Interviewer: The target is the CdiI immunity protein domain-containing protein from Microbacterium hydrocarbonoxydans.

Target sequence: MLRALVTWDGDPAQLTRELLSSPPFVRSGLVVLRLQDIDAAIRRFVSGRASAEDLADWAECVHTVEDIDLDDAARDLIAQALFELSTPELFGSMEDISTSLLRRISSS

Starting nanobody: QVQLVESGGGLVQPGRSLRLSCAASGYTISSRSVAWYRQAPGKQRELVASIFLRSLIFYADSVKGRFTISRDNGKNTVYLQMNSLKPEDTAVYYCNVGGKFYWGQGTQVTVSS

Computed backbone of the complex, before any changes:
Amino acid sequence: MLRALVTWDGDPAQLTRELLSSPPFVRSGLVVLRLQDIDAAIRRFVSGRASAEDLADWAECVHTVEDIDLDDAARDLIAQALFELSTPELFGSMEDISTSLLRRISSS
Amino acid sequence: QVQLVESGGGLVQPGRSLRLSCAASGYTISSRSVAWYRQAPGKQRELVASIFLRSLIFYADSVKGRFTISRDNGKNTVYLQMNSLKPEDTAVYYCNVGGKFYWGQGTQVTVSS
């Protein structure tokens, strides 16, 4: 389910594998990824409910699925957040990435 | 079924150029992430260049200024233009689409005198 993936309601890798193996017409309708979804995912990591690897995996999965669109109002910041979260080795520790992103989300 | 077919690899002398191509089928690349990775013998696969989603372009420091990633949405094809090749660029180059879910079989690039 696209909505469950975006809201991290389940295992992202398993949800993605199911979505990618489904016929496109069965997955009718788009789901929009918004800044609040990014914020919620980061806070799951910050609160200790998810590991750095879990957050990176979530970000990897949500940008993979063709039927997830980005909220136009914040498209550039959402895309940058997904890039940083899914490839943290390029940007630093997940703690630092998360702190920076939460600040950028709050000032947008 | 998603299939990625790389081409354009080969043996070249240092300082020369190659252009890699990756034709995708079963997956539309126009609004999603595309990337080139490489793996040299005895090393881990590393990200060389990517177009993240539509517009965020990344290059590894070792190739910045020499390599250019691009795509032709009409042909559903990803390219890597590799200029000023060095022996250190010798590796199998892999096309990647859809994050880490879809990979090509790789094309060998060898830069040697």
């Amino acid at each position: 389910m696209l909505r469950a993936l975006v809201t991290w309601d389940g295992d992202p890798a398993q949800l993605t594998r199911e979505l990618l193996s489904s016929p496109p017409f069965v997955r009718s309708g788009l789901v929009v990824l918004r800044l609040q979804d990014i914020d919620a995912a980061i806070r799951r990591f910050v609160s200790g409910r998810a590991s750095a690897e879990d957050l990176a995996d979530w970000a990897e999965c949500v940008h993979t699925v063709e039927d997830i669109d980005l909220d136009d109002a914040a498209r550039d910041l959402i895309a940058q957040a997904l890039f940083e979260l899914s490839t943290p080795e390029l940007f630093g520790s997940m703690e630092d990435i998360s702190t920076s992103l939460l600040r950028r989300i709050s000032s947008s | 079924q998603v299939q990625l077919v790389e081409s354009g690899g080969g043996l070249v002398q240092p300082g020369r150029s190659l252009r890699l191509s990756c034709a995708a089928s079963g997956y539309t690349i126009s609004s999603r992430s595309v990337a080139w990775y490489r793996q040299a013998p005895g090393k881990q696969r590393e990200l060389v260049a990517s177009i993240f989603l539509r517009s965020l372009i990344f290059y590894a420091d070792s190739v910045k200024g020499r390599f250019t990633i691009s795509r032709d949405n009409g042909k559903n094809t990803v390219y890597l233009q590799m200029n000023s090749l060095k022996p250190e660029d010798t590796a199998v180059y892999y096309c990647n689409v859809g994050g880490k879910f879809y990979w090509g079989q790789g094309t060998q690039v060898t830069v040697s005198s």

Designer: All structures and binding changes here are computed from modelled interfaces, not measured.

Interviewer: Numbering each chain sequentially, the first candidate swaps the binder's leucine 56 to threonine. This CDR2 leucine rests against the target's Ala79 and Gln80. What happens?

Designer: It scores below the starting design, which stays the parent sequence. No reliable pose emerges. Threonine is shorter and more polar, so it probably covers that helical surface less well.

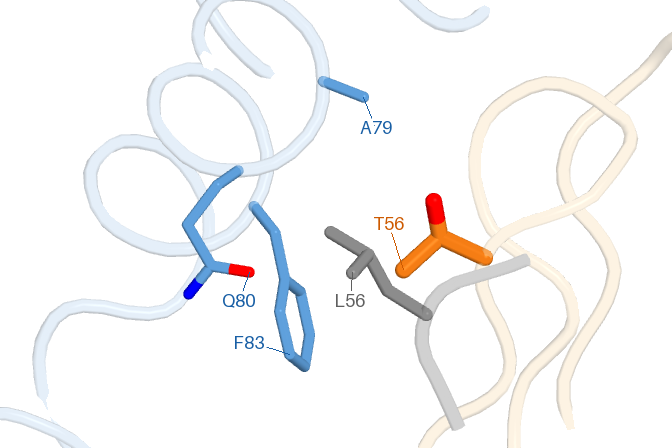
Leucine 56 to threonine near Ala79, Gln80 and Phe83, with the old side chain gray, the new one orange and target residues blue. Dashes in these pictures mark polar contacts in a single prediction; the discussion ignores those that don't recur across predictions.

Interviewer: What about serine 33 to tyrosine with phenylalanine 58 to methionine? In CDR1, Ser33 hydrogen-bonds to the target's His63, while Phe58 in CDR2 lies against its Phe83 and Leu90.

Designer: The pair is predicted to be harmful, and the binder's placement becomes uncertain. Tyrosine may be too large for serine's hydrogen bond, but either swap could be responsible.

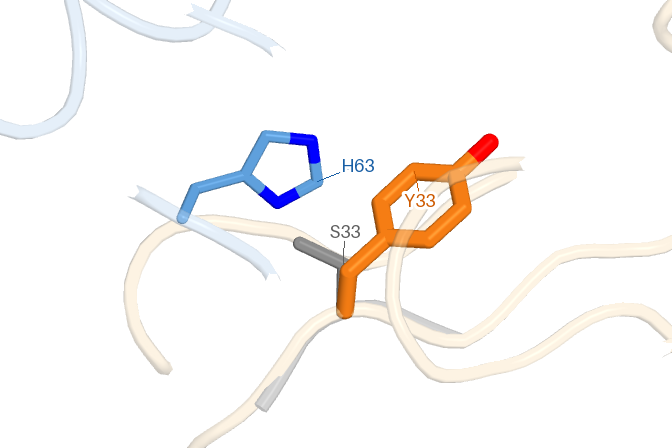
Serine 33 to tyrosine near the target's His63, overlaid on the parent's pose.

Interviewer: And serine 50 to asparagine? This CDR2 serine only grazes the target's Phe83.

Designer: The calculation disfavors it and settles on no clear pose. A larger polar group may sit poorly beside that ring, though so faint a contact explains little.

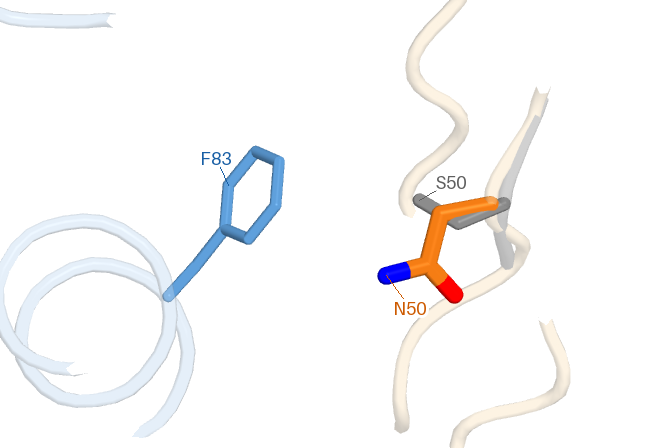
Serine 50 to asparagine near the target's Phe83, overlaid on the parent's pose.

Interviewer: In CDR3, Lys100 leans on the target's Glu60 and hydrogen-bonds to it through the backbone. How does lysine 100 to proline fare?

Designer: It is predicted to bind worse, with no dependable pose. Proline lacks a backbone NH and restricts the loop, which could cost the bond to Glu60.

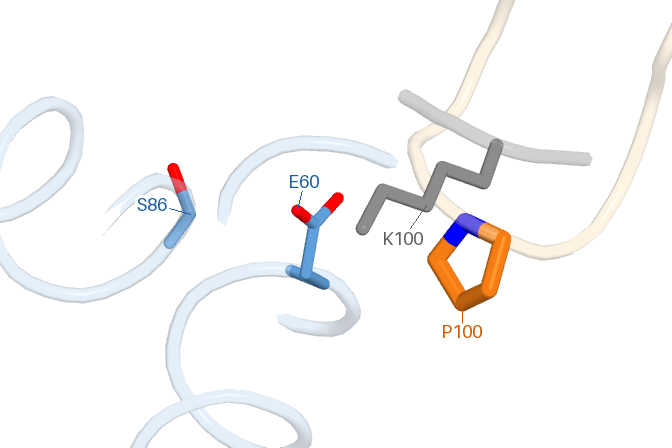
Lysine 100 to proline near the target's Glu60 and Ser86.

Interviewer: Suppose phenylalanine 58 to methionine comes alone, at the contact with the target's Phe83 and Leu90.

Designer: It scores below the parent sequence, and the pose is unresolved. Methionine is also hydrophobic, so the patch seems to prefer a flat ring. This swap could account for the earlier pair's decline, leaving Tyr33's effect unknown.

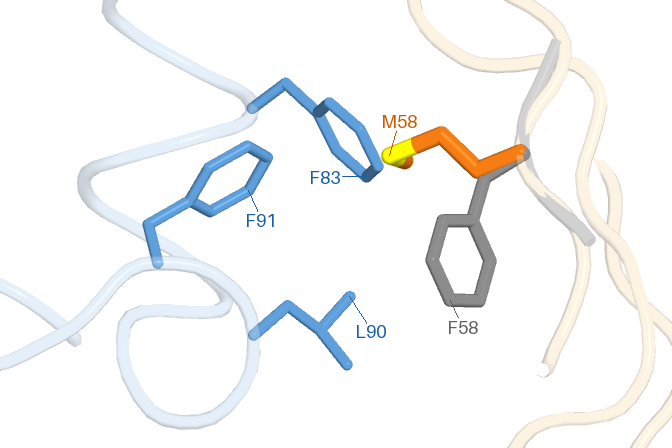
Phenylalanine 58 to methionine near the target's Phe83, Leu90 and Phe91, overlaid on the parent's pose.

Interviewer: Next come glycine 98 to valine and glycine 99 to aspartate, both in CDR3. Gly98's backbone hydrogen-bonds to the target's Thr64, and Gly99 brushes its Glu60, His63 and Thr64.

Designer: The modelled interface deteriorates and cannot be placed reliably. Valine might crowd the loop, or aspartate might repel Glu60; the pair doesn't separate these.

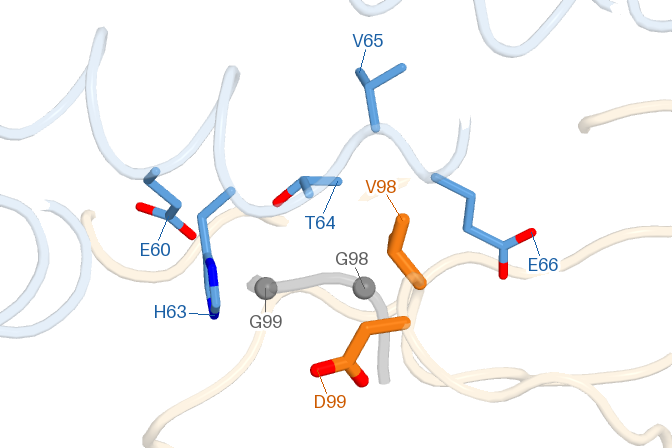
Glycine 98 to valine and glycine 99 to aspartate near the target's Glu60, His63 and Thr64.

Interviewer: Arg32 in CDR1 hydrogen-bonds to the backbone of the target's Val65, Glu66 and Ile68, and presses against Val65 and Glu66. What does arginine 32 to tyrosine do?

Designer: It is predicted to be harmful, leaving no convincing pose. Arginine's charged tip can donate hydrogen bonds around an acidic loop, which tyrosine's hydroxyl probably cannot match.

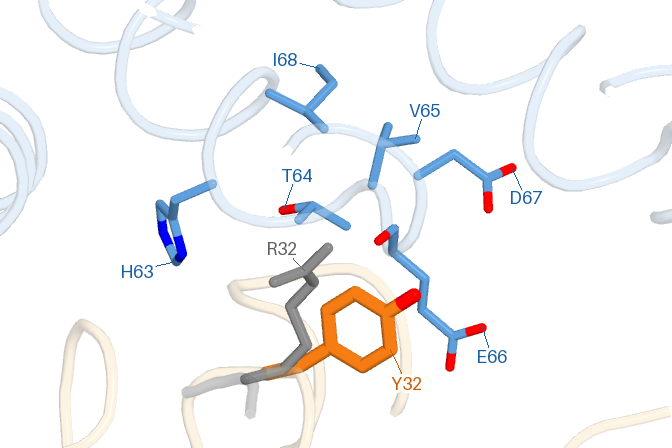
Arginine 32 to tyrosine near the target's Val65, Glu66 and Ile68, overlaid on the parent's pose.

Interviewer: What about glycine 98 to asparagine alone, where the backbone bonds to the target's Thr64?

Designer: It is disfavored, with an uncertain pose, so the parent sequence is still the starting design. Together with the valine candidate, this suggests the position needs glycine's small size or backbone freedom.

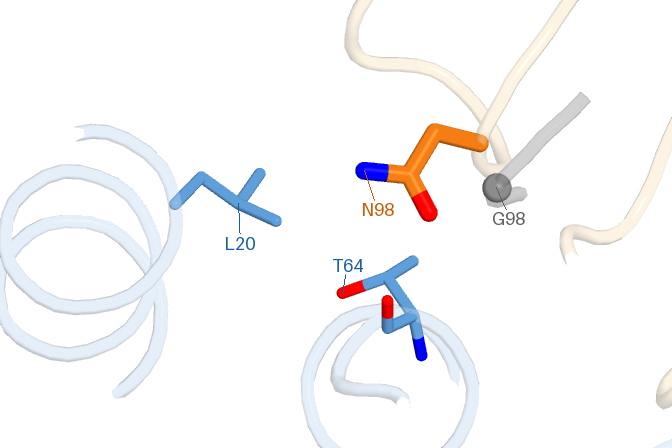
Glycine 98 to asparagine near the target's Leu20 and Thr64.

Interviewer: Tyr27 in CDR1 hydrogen-bonds to the backbone of the target's Thr64 and rests on Glu66. How about tyrosine 27 to histidine?

Designer: That scores above the parent sequence and replaces it. His27 gives up the hydrogen bond and only skims Glu66, while the binder's Phe52 gains contact with the target's Ala79. The smaller ring may let the binder settle differently, but the contacts don't clearly explain the gain.

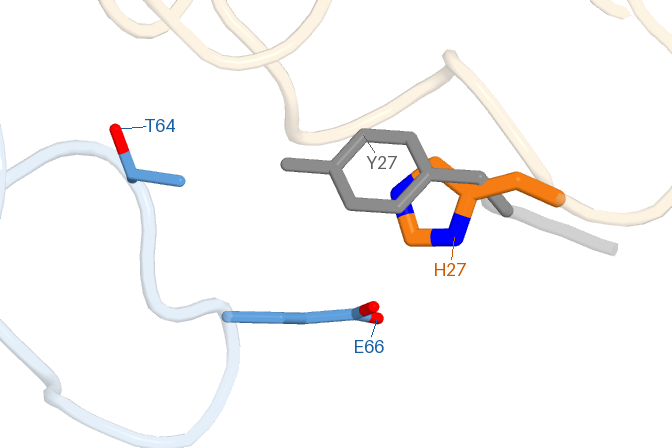
Tyrosine 27 to histidine near the target's Thr64 and Glu66.

Interviewer: Then glycine 99 to histidine, where the glycine lightly touches the target's Glu60, His63 and Thr64?

Designer: It is predicted to bind worse and is dropped. No trustworthy pose remains to explain why, though a short, bulky ring may fit awkwardly here.

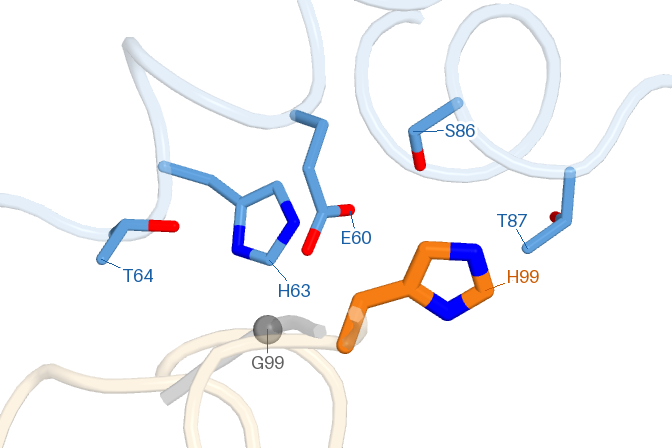
Glycine 99 to histidine near the target's Glu60, His63, Thr64 and Ser86.

Interviewer: Consider phenylalanine 52 to leucine with phenylalanine 101 to valine. Phe52 in CDR2 nestles against the target's His63, Ala79, Leu82 and Phe83, and Phe101 in CDR3 against its Thr16, Cys61 and Thr64.

Designer: The modelled interface deteriorates sharply, and the pose becomes unreliable. Smaller side chains probably leave these patches underfilled, though neither swap can be blamed individually.

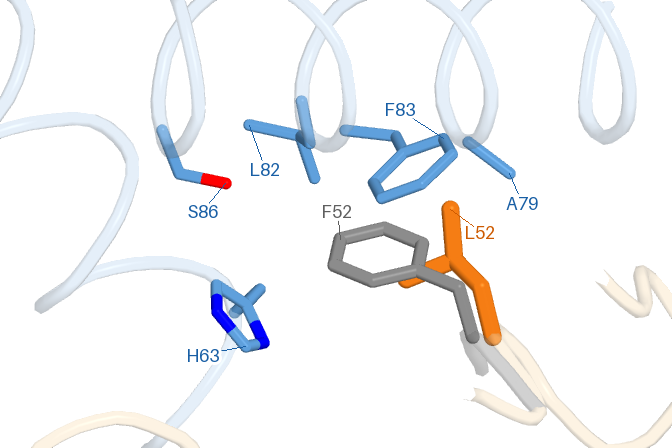
Phenylalanine 52 to leucine near the target's His63, Ala79, Leu82 and Phe83, overlaid on the parent's pose.

Interviewer: And phenylalanine 52 to tryptophan, against those same target residues around His63 and Phe83?

Designer: It scores far below the parent sequence, with no credible pose. Being aromatic seems insufficient; the larger ring system probably overfills the space between these helices.

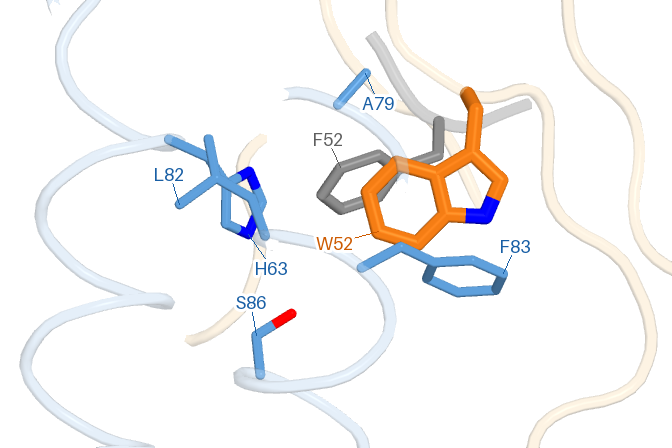
Phenylalanine 52 to tryptophan near the target's His63, Ala79, Leu82 and Phe83, overlaid on the parent's pose.

Interviewer: Back at the target's Phe83 and Leu90, what does phenylalanine 58 to tyrosine do?

Designer: The calculation favors it, so Tyr58 joins His27 in the parent sequence. It keeps both contacts, while the binder's Phe52 loses the target's Ala79. Unlike methionine, tyrosine preserves the ring, which likely maintains the packing. No new contact explains the hydroxyl's advantage.

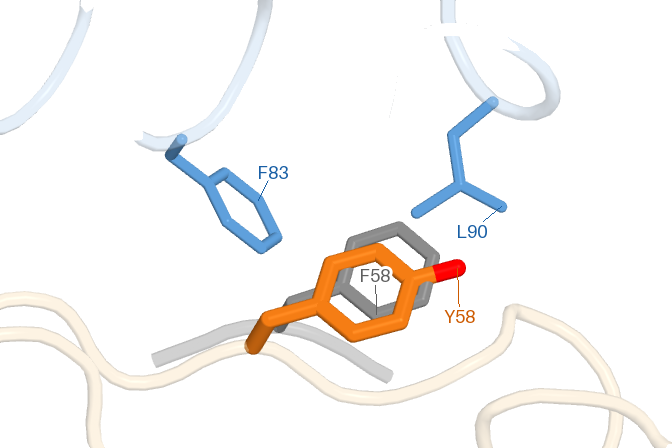
Phenylalanine 58 to tyrosine near the target's Phe83 and Leu90.

Interviewer: Phe52 now touches the target's His63, Leu82 and Phe83. What about phenylalanine 52 to isoleucine?

Designer: It is predicted to bind worse, so Phe52 stays. The binder adopts another pose, with Ile52 against the target's Ala13, Thr16 and Arg17. Considering the leucine and tryptophan candidates too, the original site seems to require phenylalanine's particular size and shape.

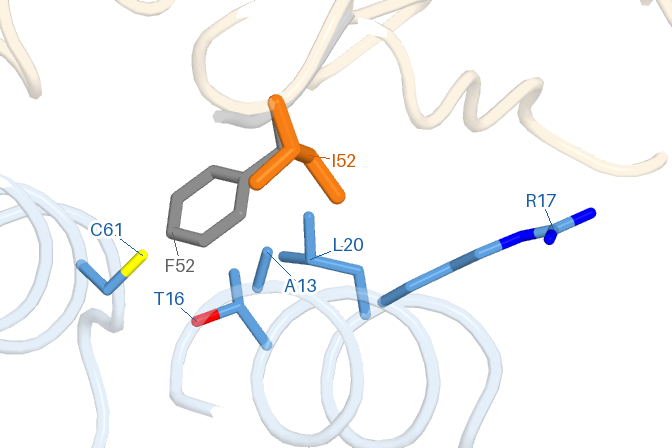
Phenylalanine 52 to isoleucine near the target's Ala13, Thr16 and Arg17, with the parent overlaid on the candidate's pose.

Interviewer: Next are serine 55 to valine and glycine 99 to lysine. Ser55 in CDR2 grazes the target's Ala79, and Gly99 still brushes its Glu60, His63 and Thr64.

Designer: The modelled interface improves, and both swaps carry forward. Val55 lies against the target's Arg75, Asp76 and Ala79, and the binder's Leu53 reaches the target's Leu70. Lys99 takes over Lys100's packing and backbone hydrogen bond with Glu60, and also bonds to the backbone of the target's Ser86. A long, positive side chain may suit this acidic area better than aspartate or histidine, but Val55 could share the credit.

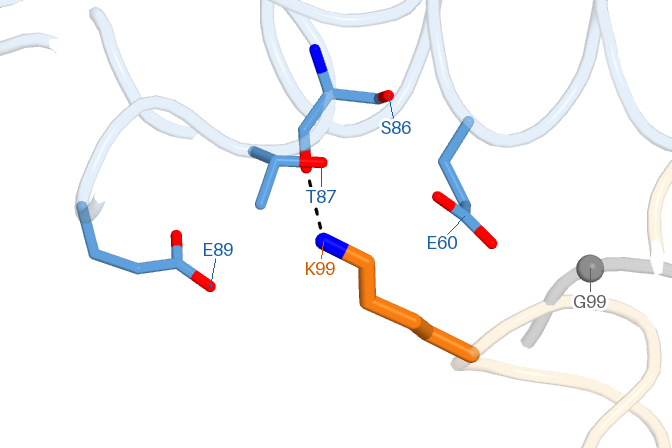
Glycine 99 to lysine near the target's Glu60, Ser86 and Glu89, with the parent overlaid on the candidate's pose.

Interviewer: What about serine 31 to proline with phenylalanine 101 to tyrosine? Ser31 in CDR1 skims the target's Thr64 and Glu66, while Phe101 now contacts its Thr16, Arg17, Leu20, Cys61 and Thr64.

Designer: The pair is predicted to be helpful and enters the parent sequence. Pro31 only brushes Glu66, and Tyr101 keeps Thr16, Leu20 and Thr64. The binder's Lys99 gains a salt bridge to the target's Glu89, and Leu56 gains contact with its Gln80. Meanwhile, the binder's Arg32 loses a bond to the target's Val62 backbone, and Arg54 a salt bridge to its Glu66. Proline may steady CDR1 while tyrosine preserves aromatic packing, but their contributions are inseparable.

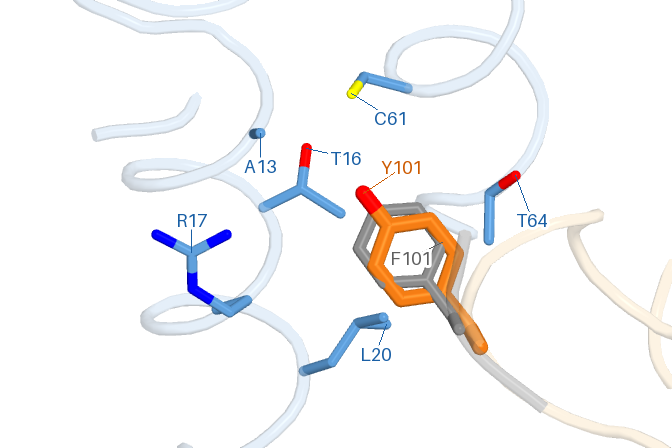
Phenylalanine 101 to tyrosine near the target's Thr16, Arg17, Leu20, Cys61 and Thr64.

Interviewer: Suppose we take proline 31 to serine and lysine 99 to glycine. Pro31 grazes the target's Glu66, and Lys99 engages its Glu60, Ser86 and Glu89.

Designer: That is predicted to bind much worse, so neither is kept. Ser31 makes a backbone hydrogen bond to Glu66 and the binder's Lys100 recovers Glu60, but Gly99 has only faint contacts. Losing the links to Ser86 and Glu89 is a plausible cause, though removing proline may also matter.

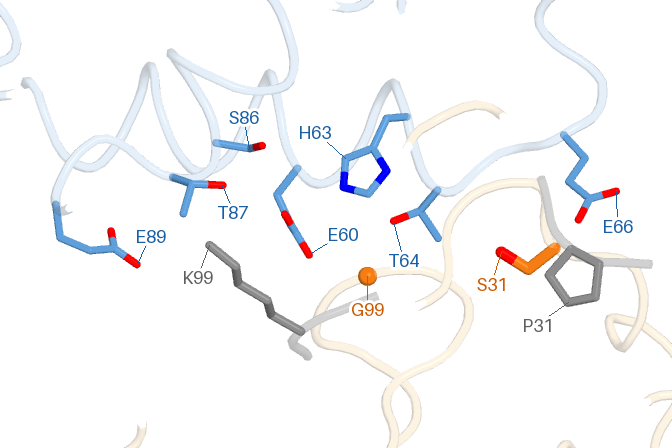
Lysine 99 to glycine and proline 31 to serine near the target's Glu60, Glu66, Ser86 and Glu89.

Interviewer: Leu53 in CDR2 sits against the target's His63, Leu70, Ala79 and Leu82. How does leucine 53 to phenylalanine fare?

Designer: It is strongly disfavored, and Leu53 stays. Phe53 touches the same residues, and the binder's Arg32 gains a salt bridge and backbone bond with the target's Glu66. However, the binder's Ser33, Leu47 and Val55 lose the target's His63, Phe83 and Arg75, respectively. The larger ring probably pushes its neighbors out of position.

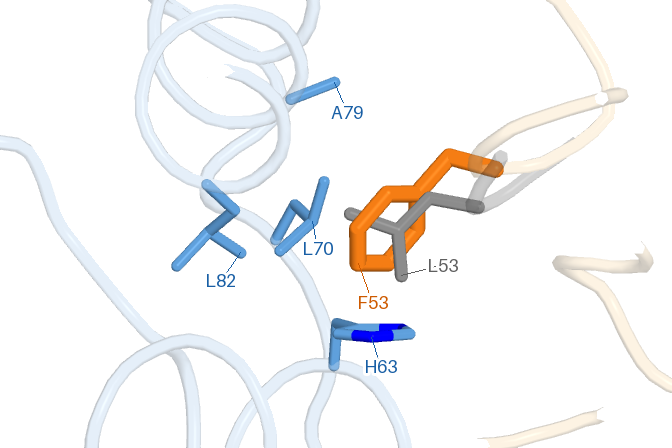
Leucine 53 to phenylalanine near the target's His63, Leu70, Ala79 and Leu82.

Interviewer: Which design comes out best overall?

Designer: The one carrying His27, Pro31, Val55, Tyr58, Lys99 and Tyr101. It is predicted to bind far better than the start, with a confidently modelled interface.

Final sequence: QVQLVESGGGLVQPGRSLRLSCAASGHTISPRSVAWYRQAPGKQRELVASIFLRVLIYYADSVKGRFTISRDNGKNTVYLQMNSLKPEDTAVYYCNVGKKYYWGQGTQVTVSS

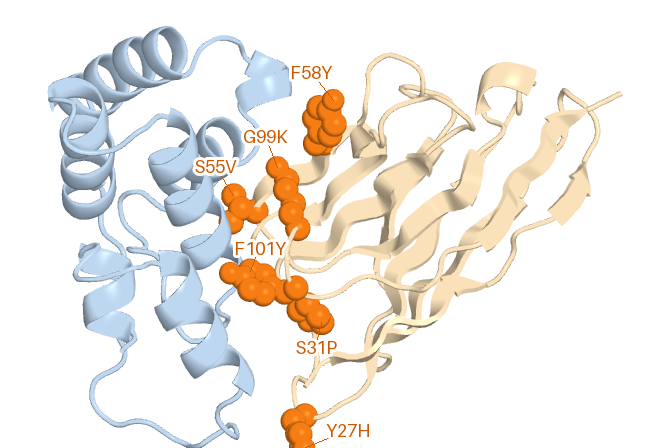
The final complex, with the target pale blue, the binder pale orange and side chains that differ from the start as orange spheres.

Interviewer: So what does this target want from a binder?

Designer: The predictions favor a closely fitted hydrophobic CDR2. Phe52 and Leu53 fill the area around the target's His63 and Leu82, Val55 and Leu56 cover its Ala79, and an aromatic ring at binder position 58, preferably tyrosine, meets its Phe83 and Leu90. In CDR3, the binder's Tyr101 and Tyr102 cover the target's Leu20.

Around that core, they favor hydrogen bonding and positive charge: the binder's Arg32 at the target's Val65 to Ile68 loop, Ser33 at its His63, Lys99 at its Glu60, Ser86 and Glu89, and Lys100 at its Asp57. At the binder's edge, histidine is preferred to tyrosine at 27, while Pro31, like Val55 and Tyr101, is supported only as part of a pair.

In the binder, the predictions argue against resizing Phe52, enlarging Leu53, Ser50 or Gly98, shortening Leu56, losing the ring at 58, or placing tyrosine at 32, histidine at 99 or proline at 100.